# Nanobody design against a bacterial thioredoxin-like protein

The target is a bacterial thioredoxin-like fold domain-containing protein.

Target sequence: MTIEVFGPGCQRCQATLRAVQEAVRMVAIEANVTEIHDPKEMAKAQVMFTPAVRINGEVKCTGRVPQAIEVTTWLATAAAATEF

Starting nanobody, numbered sequentially along the chain: QVQLVESGGGLVQAGGSLRLACIASGRTSSLYSMAWFRQAPGKEREFVAAIRLSDGSAYYGESVKGRFTISRDNAKNTVYLQMNRLKPEDTAVYFCAALIVPITYSTSPYLYDFWGQGTQVTVSS

Here is the predicted structure of the unmutated complex.
């Protein structure tokens, strides 16, 4: 499971990383987590507003800090998709 | 509580090798993965390598892939970083870090709750 957090590393980006960490702990699905700071990478992903979360190449939210519980739903959905 | 202590840093000529060690103590059974970061003066901490403690699966930053090898000895609660073909740009303080959640690695230092004090590696030309 690959999780990417887009943003410049501000407090909202840090809060997003915390929500991701908590969600990973709750679902116990193995993941790696990368911050993407590069504006060129944001443009390629069509990320207009930060913080943003991308899971297995699919952007899940932009311009807000997600709740840990909604990240758990995204992780569970992504895990189910990889079984096919 | 987990405590991490690095050792093995020093001065080495370009092209040389060093082996760093990070010894974990305390609640070590809760550790999922361990990592090395490095920080040159005036720069942000950079991800170097990580290891999943259960099976020894390793992950590397692009700048060190092929030159550095991370390994573990779970009986000694120790993780090693073998650094070969060292370059002057490898000069930094090397930090050991650890995670207790099922994250194999993160390039963000912010996610790591446990850190060592760091060990200096200096590579002369």
């Amino acid at each position: 499971m690959t999780i990417e957090v887009f943003g410049p590393g501000c407090q909202r980006c840090q809060a997003t990383l915390r929500a991701v960490q908590e969600a990973v702990r709750m679902v116990a699905i193995e993941a790696n987590v990368t911050e993407i700071h590069d504006p060129k990478e944001m443009a390629k992903a069509q990320v207009m507003f930060t913080p943003a979360v991308r899971i297995n190449g699919e952007v899940k939210c932009t311009g807000r800090v997600p709740q840990a519980i909604e990240v758990t739903t995204w992780l569970a959905t992504a895990a189910a998709a990889t079984e096919f | 509580q987990v405590q991490l202590v690095e050792s093995g840093g020093g001065l080495v000529q370009a092209g040389g090798s060093l082996r760093l060690a990070c010894i974990a103590s305390g609640r070590t059974s809760s550790l999922y993965s361990m990592a090395w970061f490095r920080q040159a003066p005036g720069k942000e901490r950079e991800f170097v390598a990580a290891i999943r403690l259960s099976d020894g699966s390793a992950y590397y930053g692009e700048s060190v892939k092929g030159r550095f090898t991370i390994s573990r000895d779970n009986a000694k609660n120790t993780v090693y970083l073998q650094m070969n073909r060292l370059k002057p740009e490898d000069t930094a303080v090397y930090f050991c870090a650890a995670l207790i959640v099922p994250i194999t690695y993160s390039t963000s230092p912010y996610l790591y709750d446990f850190w060592g004090q760091g060990t200096q590696v200096t590579v002369s030309s």

All structures and effects on affinity are computed predictions, and none has been confirmed by experiment.

## Step 1: R52H and Y110I

With R52H and Y110I, predicted affinity falls. In the parent sequence, Arg52 in CDR2 forms a salt bridge with target Glu30, and Tyr110 in CDR3 rests against target Gln14, Leu17 and Arg18. The variant cannot be placed reliably. Histidine is shorter than arginine and mostly neutral, so a lost charge pair is plausible, but either replacement could be responsible.

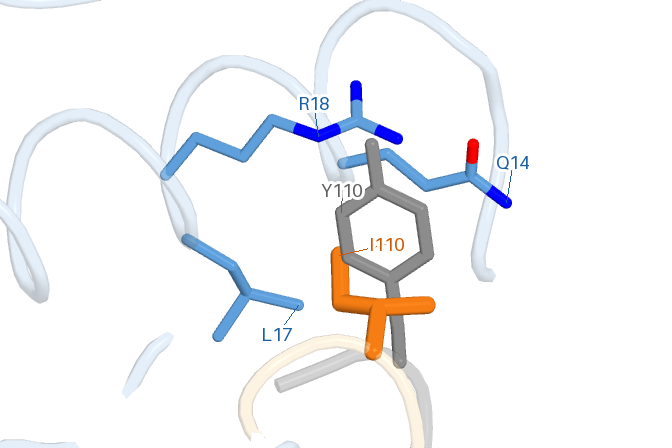
Y110I beside target Gln14, Leu17 and Arg18, with the old side chain gray, the new one orange and target residues blue. Only one of the repeated predictions is pictured each time, with dashes for its possible hydrogen bonds; a bond that most other predictions lack is treated as absent in the text.

## Step 2: V101A and T107E

Together, V101A and T107E are expected to reduce affinity sharply. Both lie in CDR3, where Val101 touches target Arg25, while Thr107 pairs its backbone with target Val33, contacts Thr34 and hydrogen-bonds to the backbone of Glu35. No dependable complex emerges. Alanine offers less surface and glutamate brings a negative charge near target Glu35, so both may contribute.

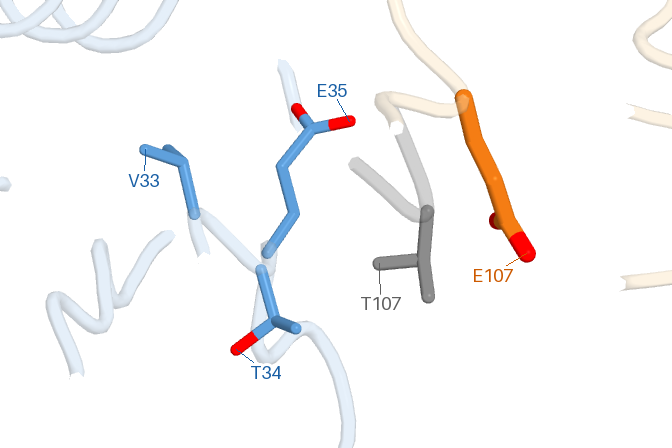
T107E with target Val33, Thr34 and Glu35.

## Step 3: S106H and T107V

Predicted affinity falls steeply with S106H and T107V. The parent's Ser106 touches target Val33 and hydrogen-bonds to its backbone, and the variant's position is uncertain. Histidine may be too bulky beside this target strand. Valine keeps threonine's shape but lacks the hydroxyl that can bond to the backbone of target Glu35. The two effects cannot be separated.

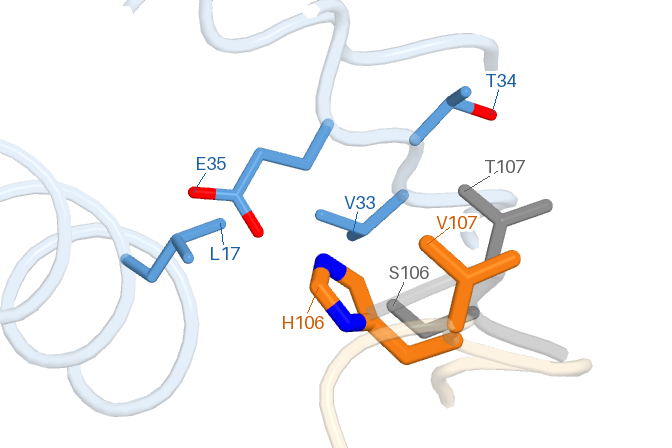
S106H and T107V with target Leu17, Val33, Thr34 and Glu35.

## Step 4: Y32D and P102S

Combining Y32D and P102S brings a large fall in predicted affinity. In the parent, Tyr32 in CDR1 lies against target Glu30 and hydrogen-bonds to it. Binder Pro102 contacts target Val24 and Ala28 and shares a backbone hydrogen bond with Ala31. The new complex is poorly defined. Aspartate could repel target Glu30, while serine could loosen CDR3.

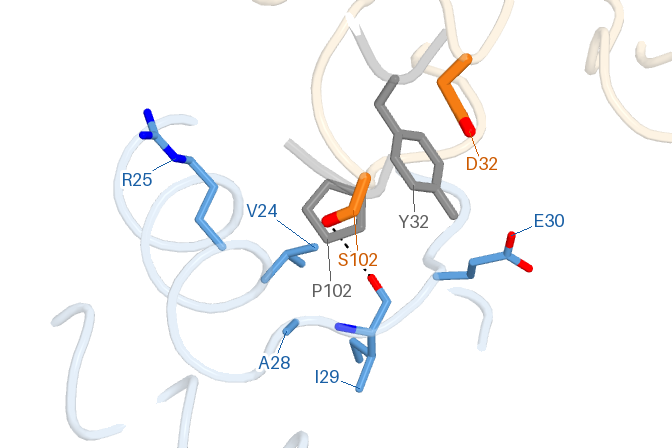
P102S and Y32D with target Val24, Arg25, Ala28, Ile29 and Glu30.

## Step 5: Y32W

On its own, Y32W is expected to reduce affinity. Tryptophan still lies against target Glu30 but loses the hydrogen bond that tyrosine makes. Binder Thr104 gains a bond to that glutamate and gives up its side-chain bond to the backbone of target Ala31. An aromatic ring alone appears insufficient, which suggests that the tyrosine hydroxyl matters.

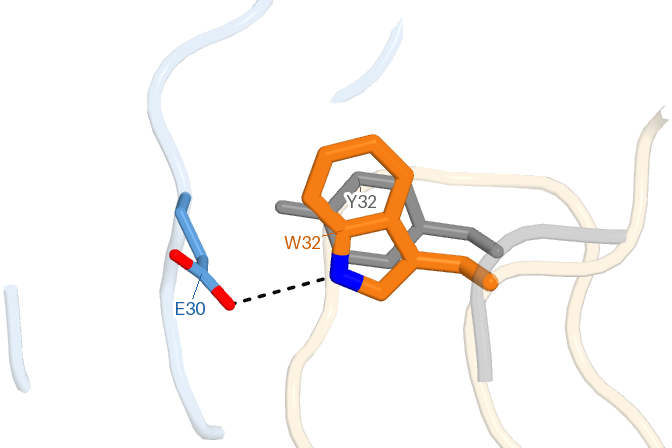
Y32W next to target Glu30.

## Step 6: Y32L and Y110T

Predicted affinity falls a long way when Y32L accompanies Y110T. No reliable binding arrangement is found. Leucine cannot supply the parent's hydrogen bond to target Glu30, and threonine offers far less surface than tyrosine to target Gln14, Leu17 and Arg18. Weakening two separate patches at once may explain the size of the fall.

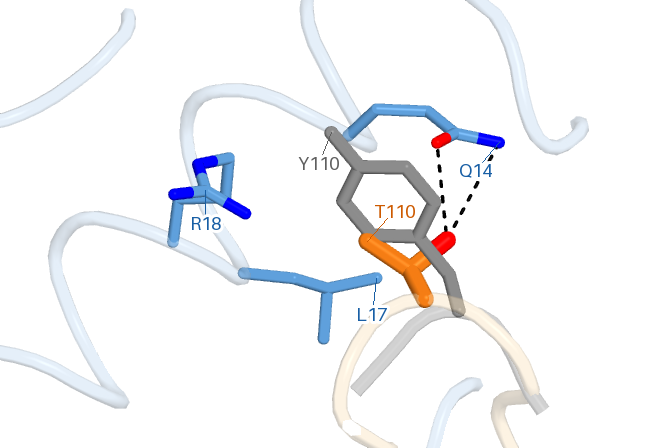
Y110T with target Gln14, Leu17 and Arg18.

## Step 7: L111A

The single replacement L111A is expected to reduce affinity greatly. Leu111 in CDR3 nestles against target Leu17, Gln21 and Val33, spanning a helix and a strand, and its backbone hydrogen-bonds to Gln21. With alanine, the nanobody has no well-defined placement. A methyl group is probably too small to cover this largely hydrophobic patch.

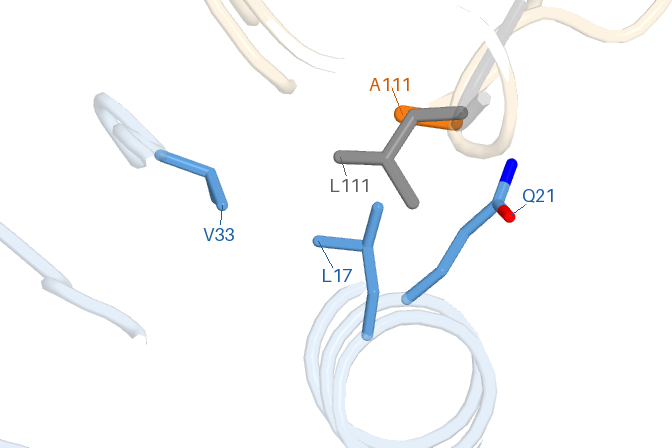
L111A with target Leu17, Gln21 and Val33.

## Step 8: P102T

With P102T, predicted affinity rises, and the variant becomes the parent sequence. Threonine gives up proline's contacts with target Val24 and Ala28, keeps the backbone bond to Ala31 and adds a hydrogen bond to the backbone of Ile29. Neighboring binder Val101 now reaches target Val24.

A hydroxyl seems to suit the exposed backbone of this target loop. Serine has one too, but it lacks threonine's branching and was tried only alongside Y32D.

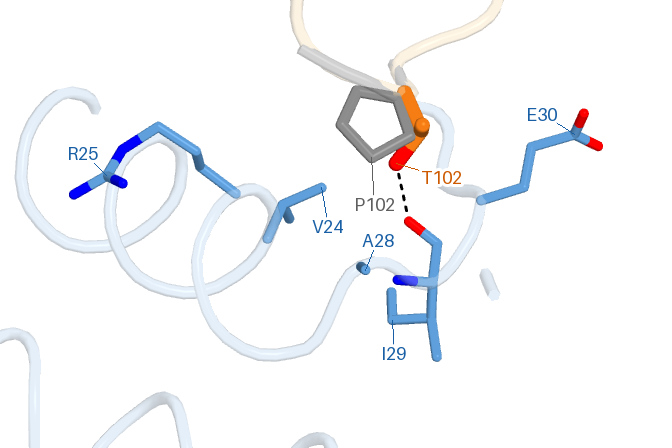
P102T with target Val24, Arg25, Ala28, Ile29 and Glu30.

## Step 9: T107D and L111F

Introducing T107D and L111F makes predicted affinity fall markedly. The parent's contacts from binder Thr107 to the target strand, and from Leu111 to target Leu17, Gln21 and Val33, give way to an uncertain complex. Aspartate replaces a hydrogen-bond donor with an acid near target Glu35, and phenylalanine may fit leucine's niche poorly. Neither is tested alone.

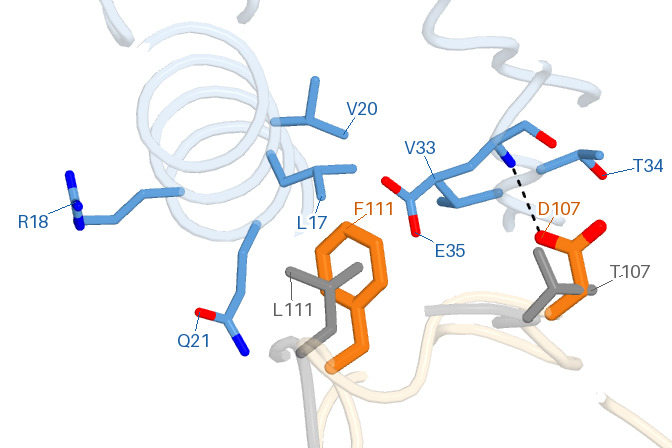
L111F and T107D with target Leu17, Arg18, Val20, Gln21, Val33, Thr34 and Glu35.

## Step 10: I100T and Y110I

The pair I100T and Y110I is expected to enhance affinity, and both replacements enter the parent sequence. Binder position 100 in CDR3 has no consistent target contact before or after. By this point, Tyr110 touches target Gln14 and Arg18 and hydrogen-bonds to the latter. Isoleucine instead contacts target Gln14 and Leu17, and binder Ser108 also gains contact with Leu17.

Better coverage of that leucine may help, though an indirect effect of I100T remains possible. The result also points toward R52H as the liability in step 1, although the surrounding sequence differs.

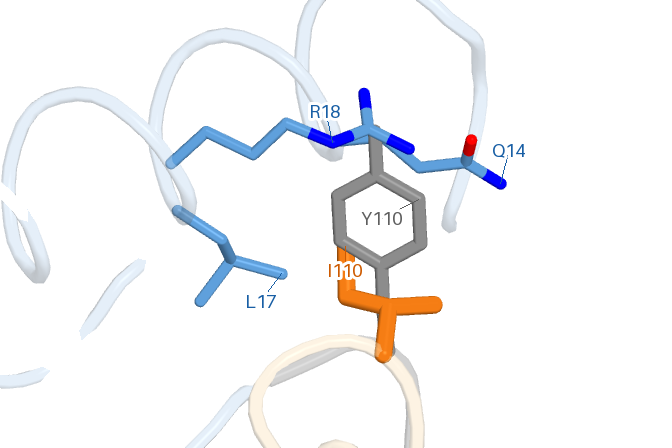
Y110I with target Gln14, Leu17 and Arg18.

## Step 11: T107E

Tried alone, T107E causes a large fall in predicted affinity. Threonine's contacts with target Val33, Thr34 and Glu35 have no dependable counterpart in the variant. Glutamate is longer, cannot donate a side-chain hydrogen bond to the backbone of target Glu35 and may be repelled by that residue's charge. This replacement could therefore account for step 2 without any contribution from V101A.

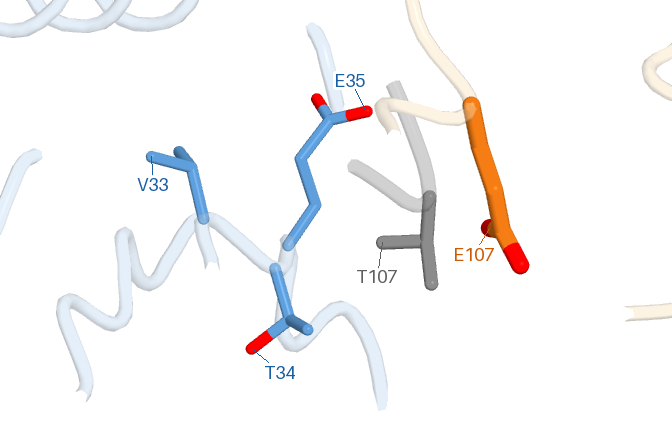
T107E beside target Val33, Thr34 and Glu35.

## Step 12: T104P and Y105K

Predicted affinity rises with T104P and Y105K, and both CDR3 replacements are carried forward. Proline keeps threonine's contact with target Glu30 but loses both hydrogen bonds to Ala31. Lysine preserves tyrosine's contact with target Asn32 and its backbone pairing with Val33, adding a bond from its backbone to Asn32 and another to Thr34. Binder Ser106 loses its hydrogen bond and close contact with target Val33.

Proline may stiffen the loop in a useful shape, while lysine may suit the polar face of the strand. The gain cannot be assigned to either one.

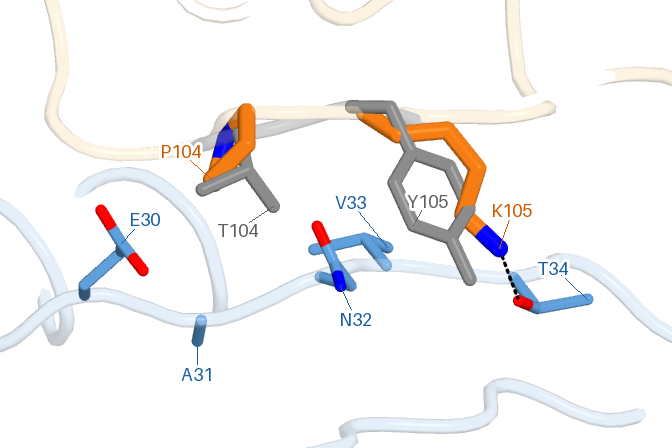
Y105K and T104P with target Glu30, Ala31, Asn32, Val33 and Thr34.

## Step 13: S106G

Making S106G is expected to reduce affinity substantially. Serine and glycine both only graze target Val33, but the binder residues on either side change: Lys105 loses its hydrogen bond to target Thr34, and Thr107 loses contact with the same residue. Glycine's flexibility may unsettle this stretch, suggesting that serine helps hold its neighbors in position.

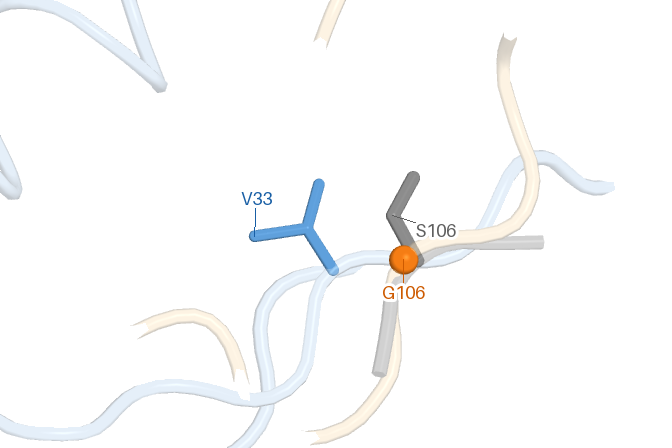
S106G near target Val33.

## Step 14: K105R and I110R

With K105R and I110R, predicted affinity falls sharply. Arg105 reproduces lysine's contacts with target Asn32, Val33 and Thr34. Arg110 retains isoleucine's contacts with target Gln14 and Leu17, reaches Gly9 and hydrogen-bonds to its backbone. It also forms a salt bridge with target Glu35 and bonds through its own backbone to Arg18.

These added contacts do not explain the fall. Confining a long, charged side chain may be costly, but neither arginine is tested separately.

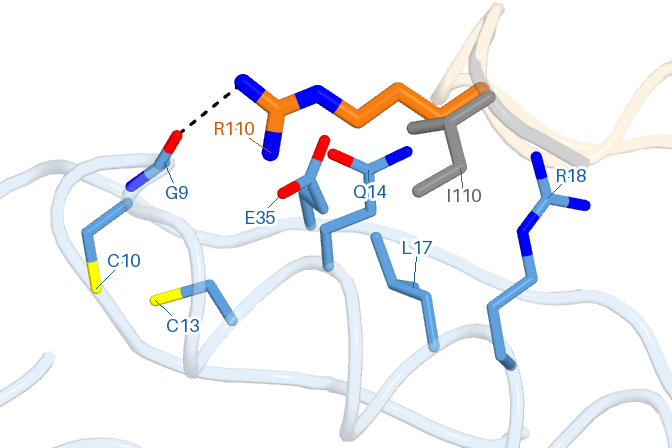
I110R with target Gly9, Cys10, Cys13, Gln14, Leu17, Arg18 and Glu35.

## Step 15: T102E and K105Y

A steep fall in predicted affinity follows T102E and K105Y. The parent's Thr102 bonds to the backbone of target Ile29 and its Lys105 to target Thr34, whereas the variant has no trustworthy placement. Glutamate cannot stand in for threonine as a donor and adds negative charge near target Glu30. Tyrosine occupied position 105 in earlier parents, so T102E is the likelier cause, though those parents lacked Pro104.

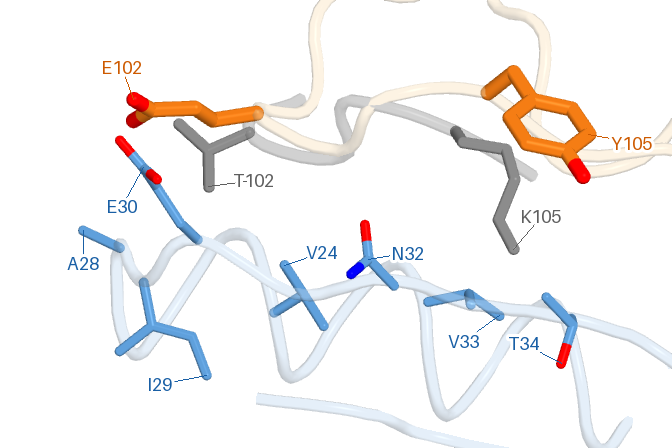
T102E and K105Y with target Val24, Ala28, Ile29, Glu30, Asn32, Val33 and Thr34.

## Step 16: V101F and D113L

The replacements V101F and D113L are expected to reduce affinity considerably. In the parent's CDR3, Val101 sits against target Val24 and Arg25, while Asp113 only brushes target Gln21. The variant's binding arrangement is unresolved. Phenylalanine may crowd the target helix, or removing aspartate may alter the base of the binder loop.

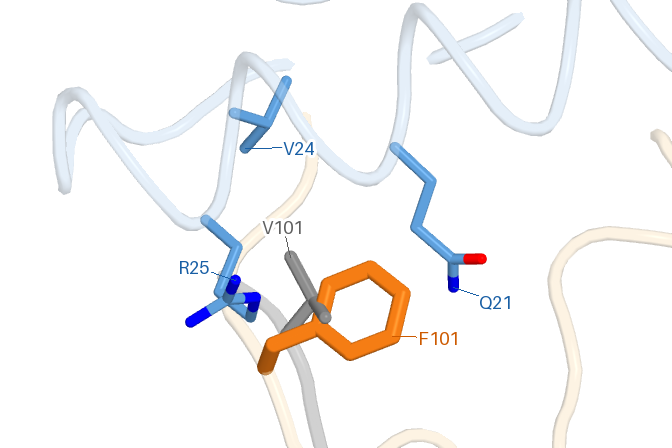
V101F, laid onto the earlier design's pose, with target Gln21, Val24 and Arg25.

## Step 17: T107Y

Predicted affinity falls heavily with T107Y alone. Threonine's close fit along target Val33, Thr34 and Glu35 gives way to an ill-defined complex. Tyrosine has a hydroxyl, but holds it much farther from the main chain. Since this neutral residue fares as poorly as glutamate, charge cannot be the whole explanation, and the position probably needs a compact hydrogen-bond donor.

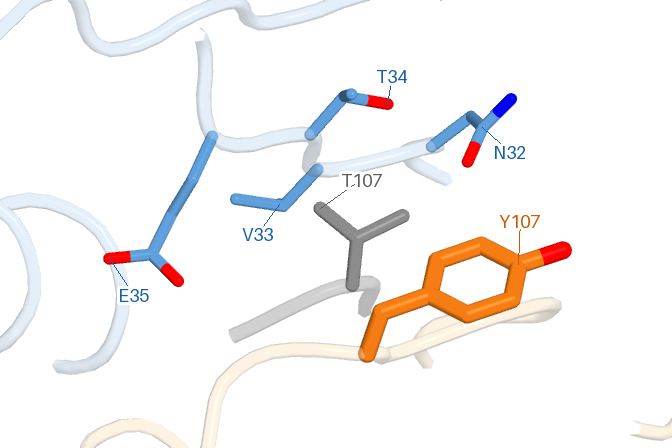
T107Y with target Asn32, Val33, Thr34 and Glu35.

## Step 18: I103L

Changing one CDR3 residue, I103L, is expected to reduce affinity by a wide margin. The parent's Ile103 rests on target Val33, and the leucine variant cannot be positioned with confidence. The two side chains have the same size and similar hydrophobicity, so shape is the likely difference. Isoleucine branches next to the backbone, which may favor both the local fit and an extended conformation.

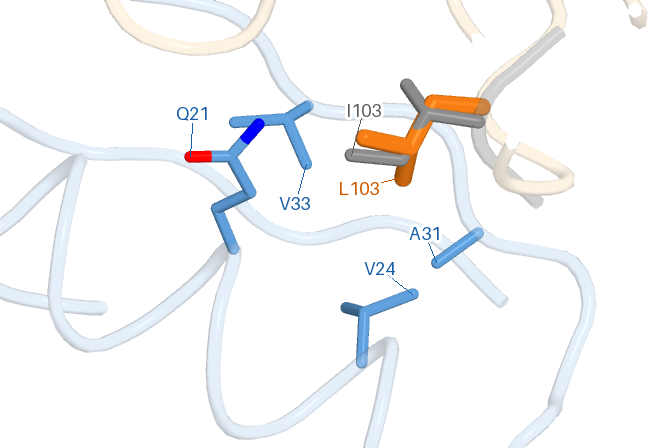
I103L with target Gln21, Val24, Ala31 and Val33.

## Step 19: K105L and T107W

Pairing K105L with T107W produces a large fall in predicted affinity. In the parent, both binder positions run along the target strand and contact Thr34, but no reliable complex is obtained for the variant. Leucine has no polar tip to offer, and tryptophan is far bulkier than threonine. The result agrees with step 17, although it does not isolate either replacement.

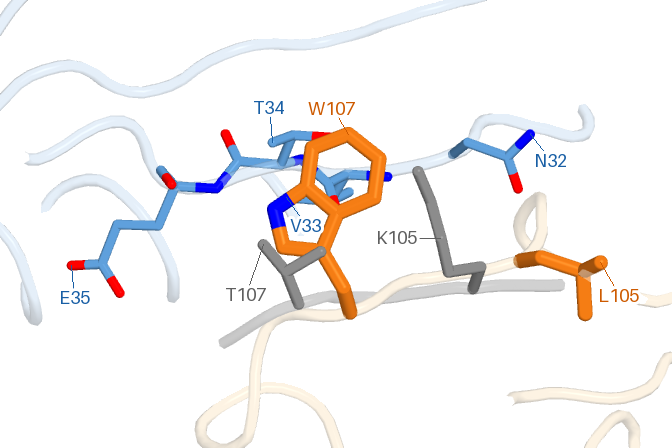
T107W and K105L, laid onto the earlier design's pose, with target Asn32, Val33, Thr34 and Glu35.

## What the predictions favor

The best design comes from step 12 and carries I100T, P102T, T104P, Y105K and Y110I. Its predicted affinity is far higher than that of the starting nanobody, and its interface is modelled with moderate confidence.

Final sequence: QVQLVESGGGLVQAGGSLRLACIASGRTSSLYSMAWFRQAPGKEREFVAAIRLSDGSAYYGESVKGRFTISRDNAKNTVYLQMNRLKPEDTAVYFCAALTVTIPKSTSPILYDFWGQGTQVTVSS

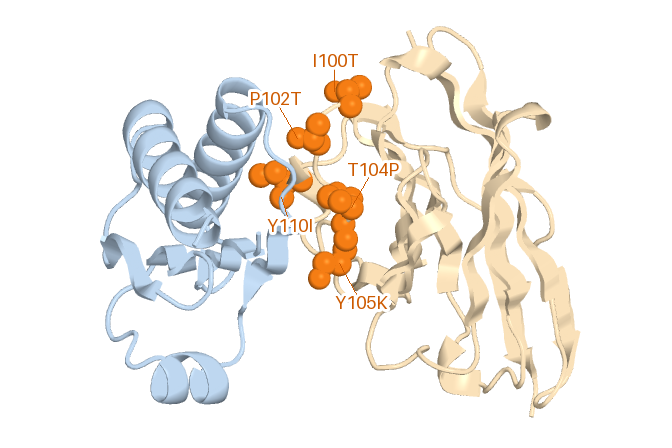
The final complex, with the target pale blue, the binder pale orange and side chains that differ from the start as orange spheres.

The predictions favor a CDR3 that runs along the target loop and strand from Ile29 to Glu35, held largely by hydrogen bonds to the backbone. Compact hydroxyl-bearing residues suit this surface, namely threonine at binder positions 102 and 107, with Ser108 bonding to target Glu35. Pro104 and Lys105 are favored as a pair, and Ser106 appears to support its neighbors.

On the adjoining helix and strand, the predictions favor aliphatic side chains of the right shape. Binder Val101 meets target Val24 and Arg25, Ile103 meets Val33, Ile110 meets Gln14 and Leu17, and Leu111 spans Leu17, Gln21 and Val33. Outside CDR3, target Glu30 appears best served by a hydrogen-bond donor and a positive charge, supplied by binder Tyr32 and Arg52.

Single replacements argue against tryptophan at binder position 32, leucine at 103, glycine at 106, glutamate or tyrosine at 107 and alanine at 111. Paired replacements, less conclusively, argue against new acids near target Glu30 and against arginines at binder positions 105 and 110 together, even when they add contacts.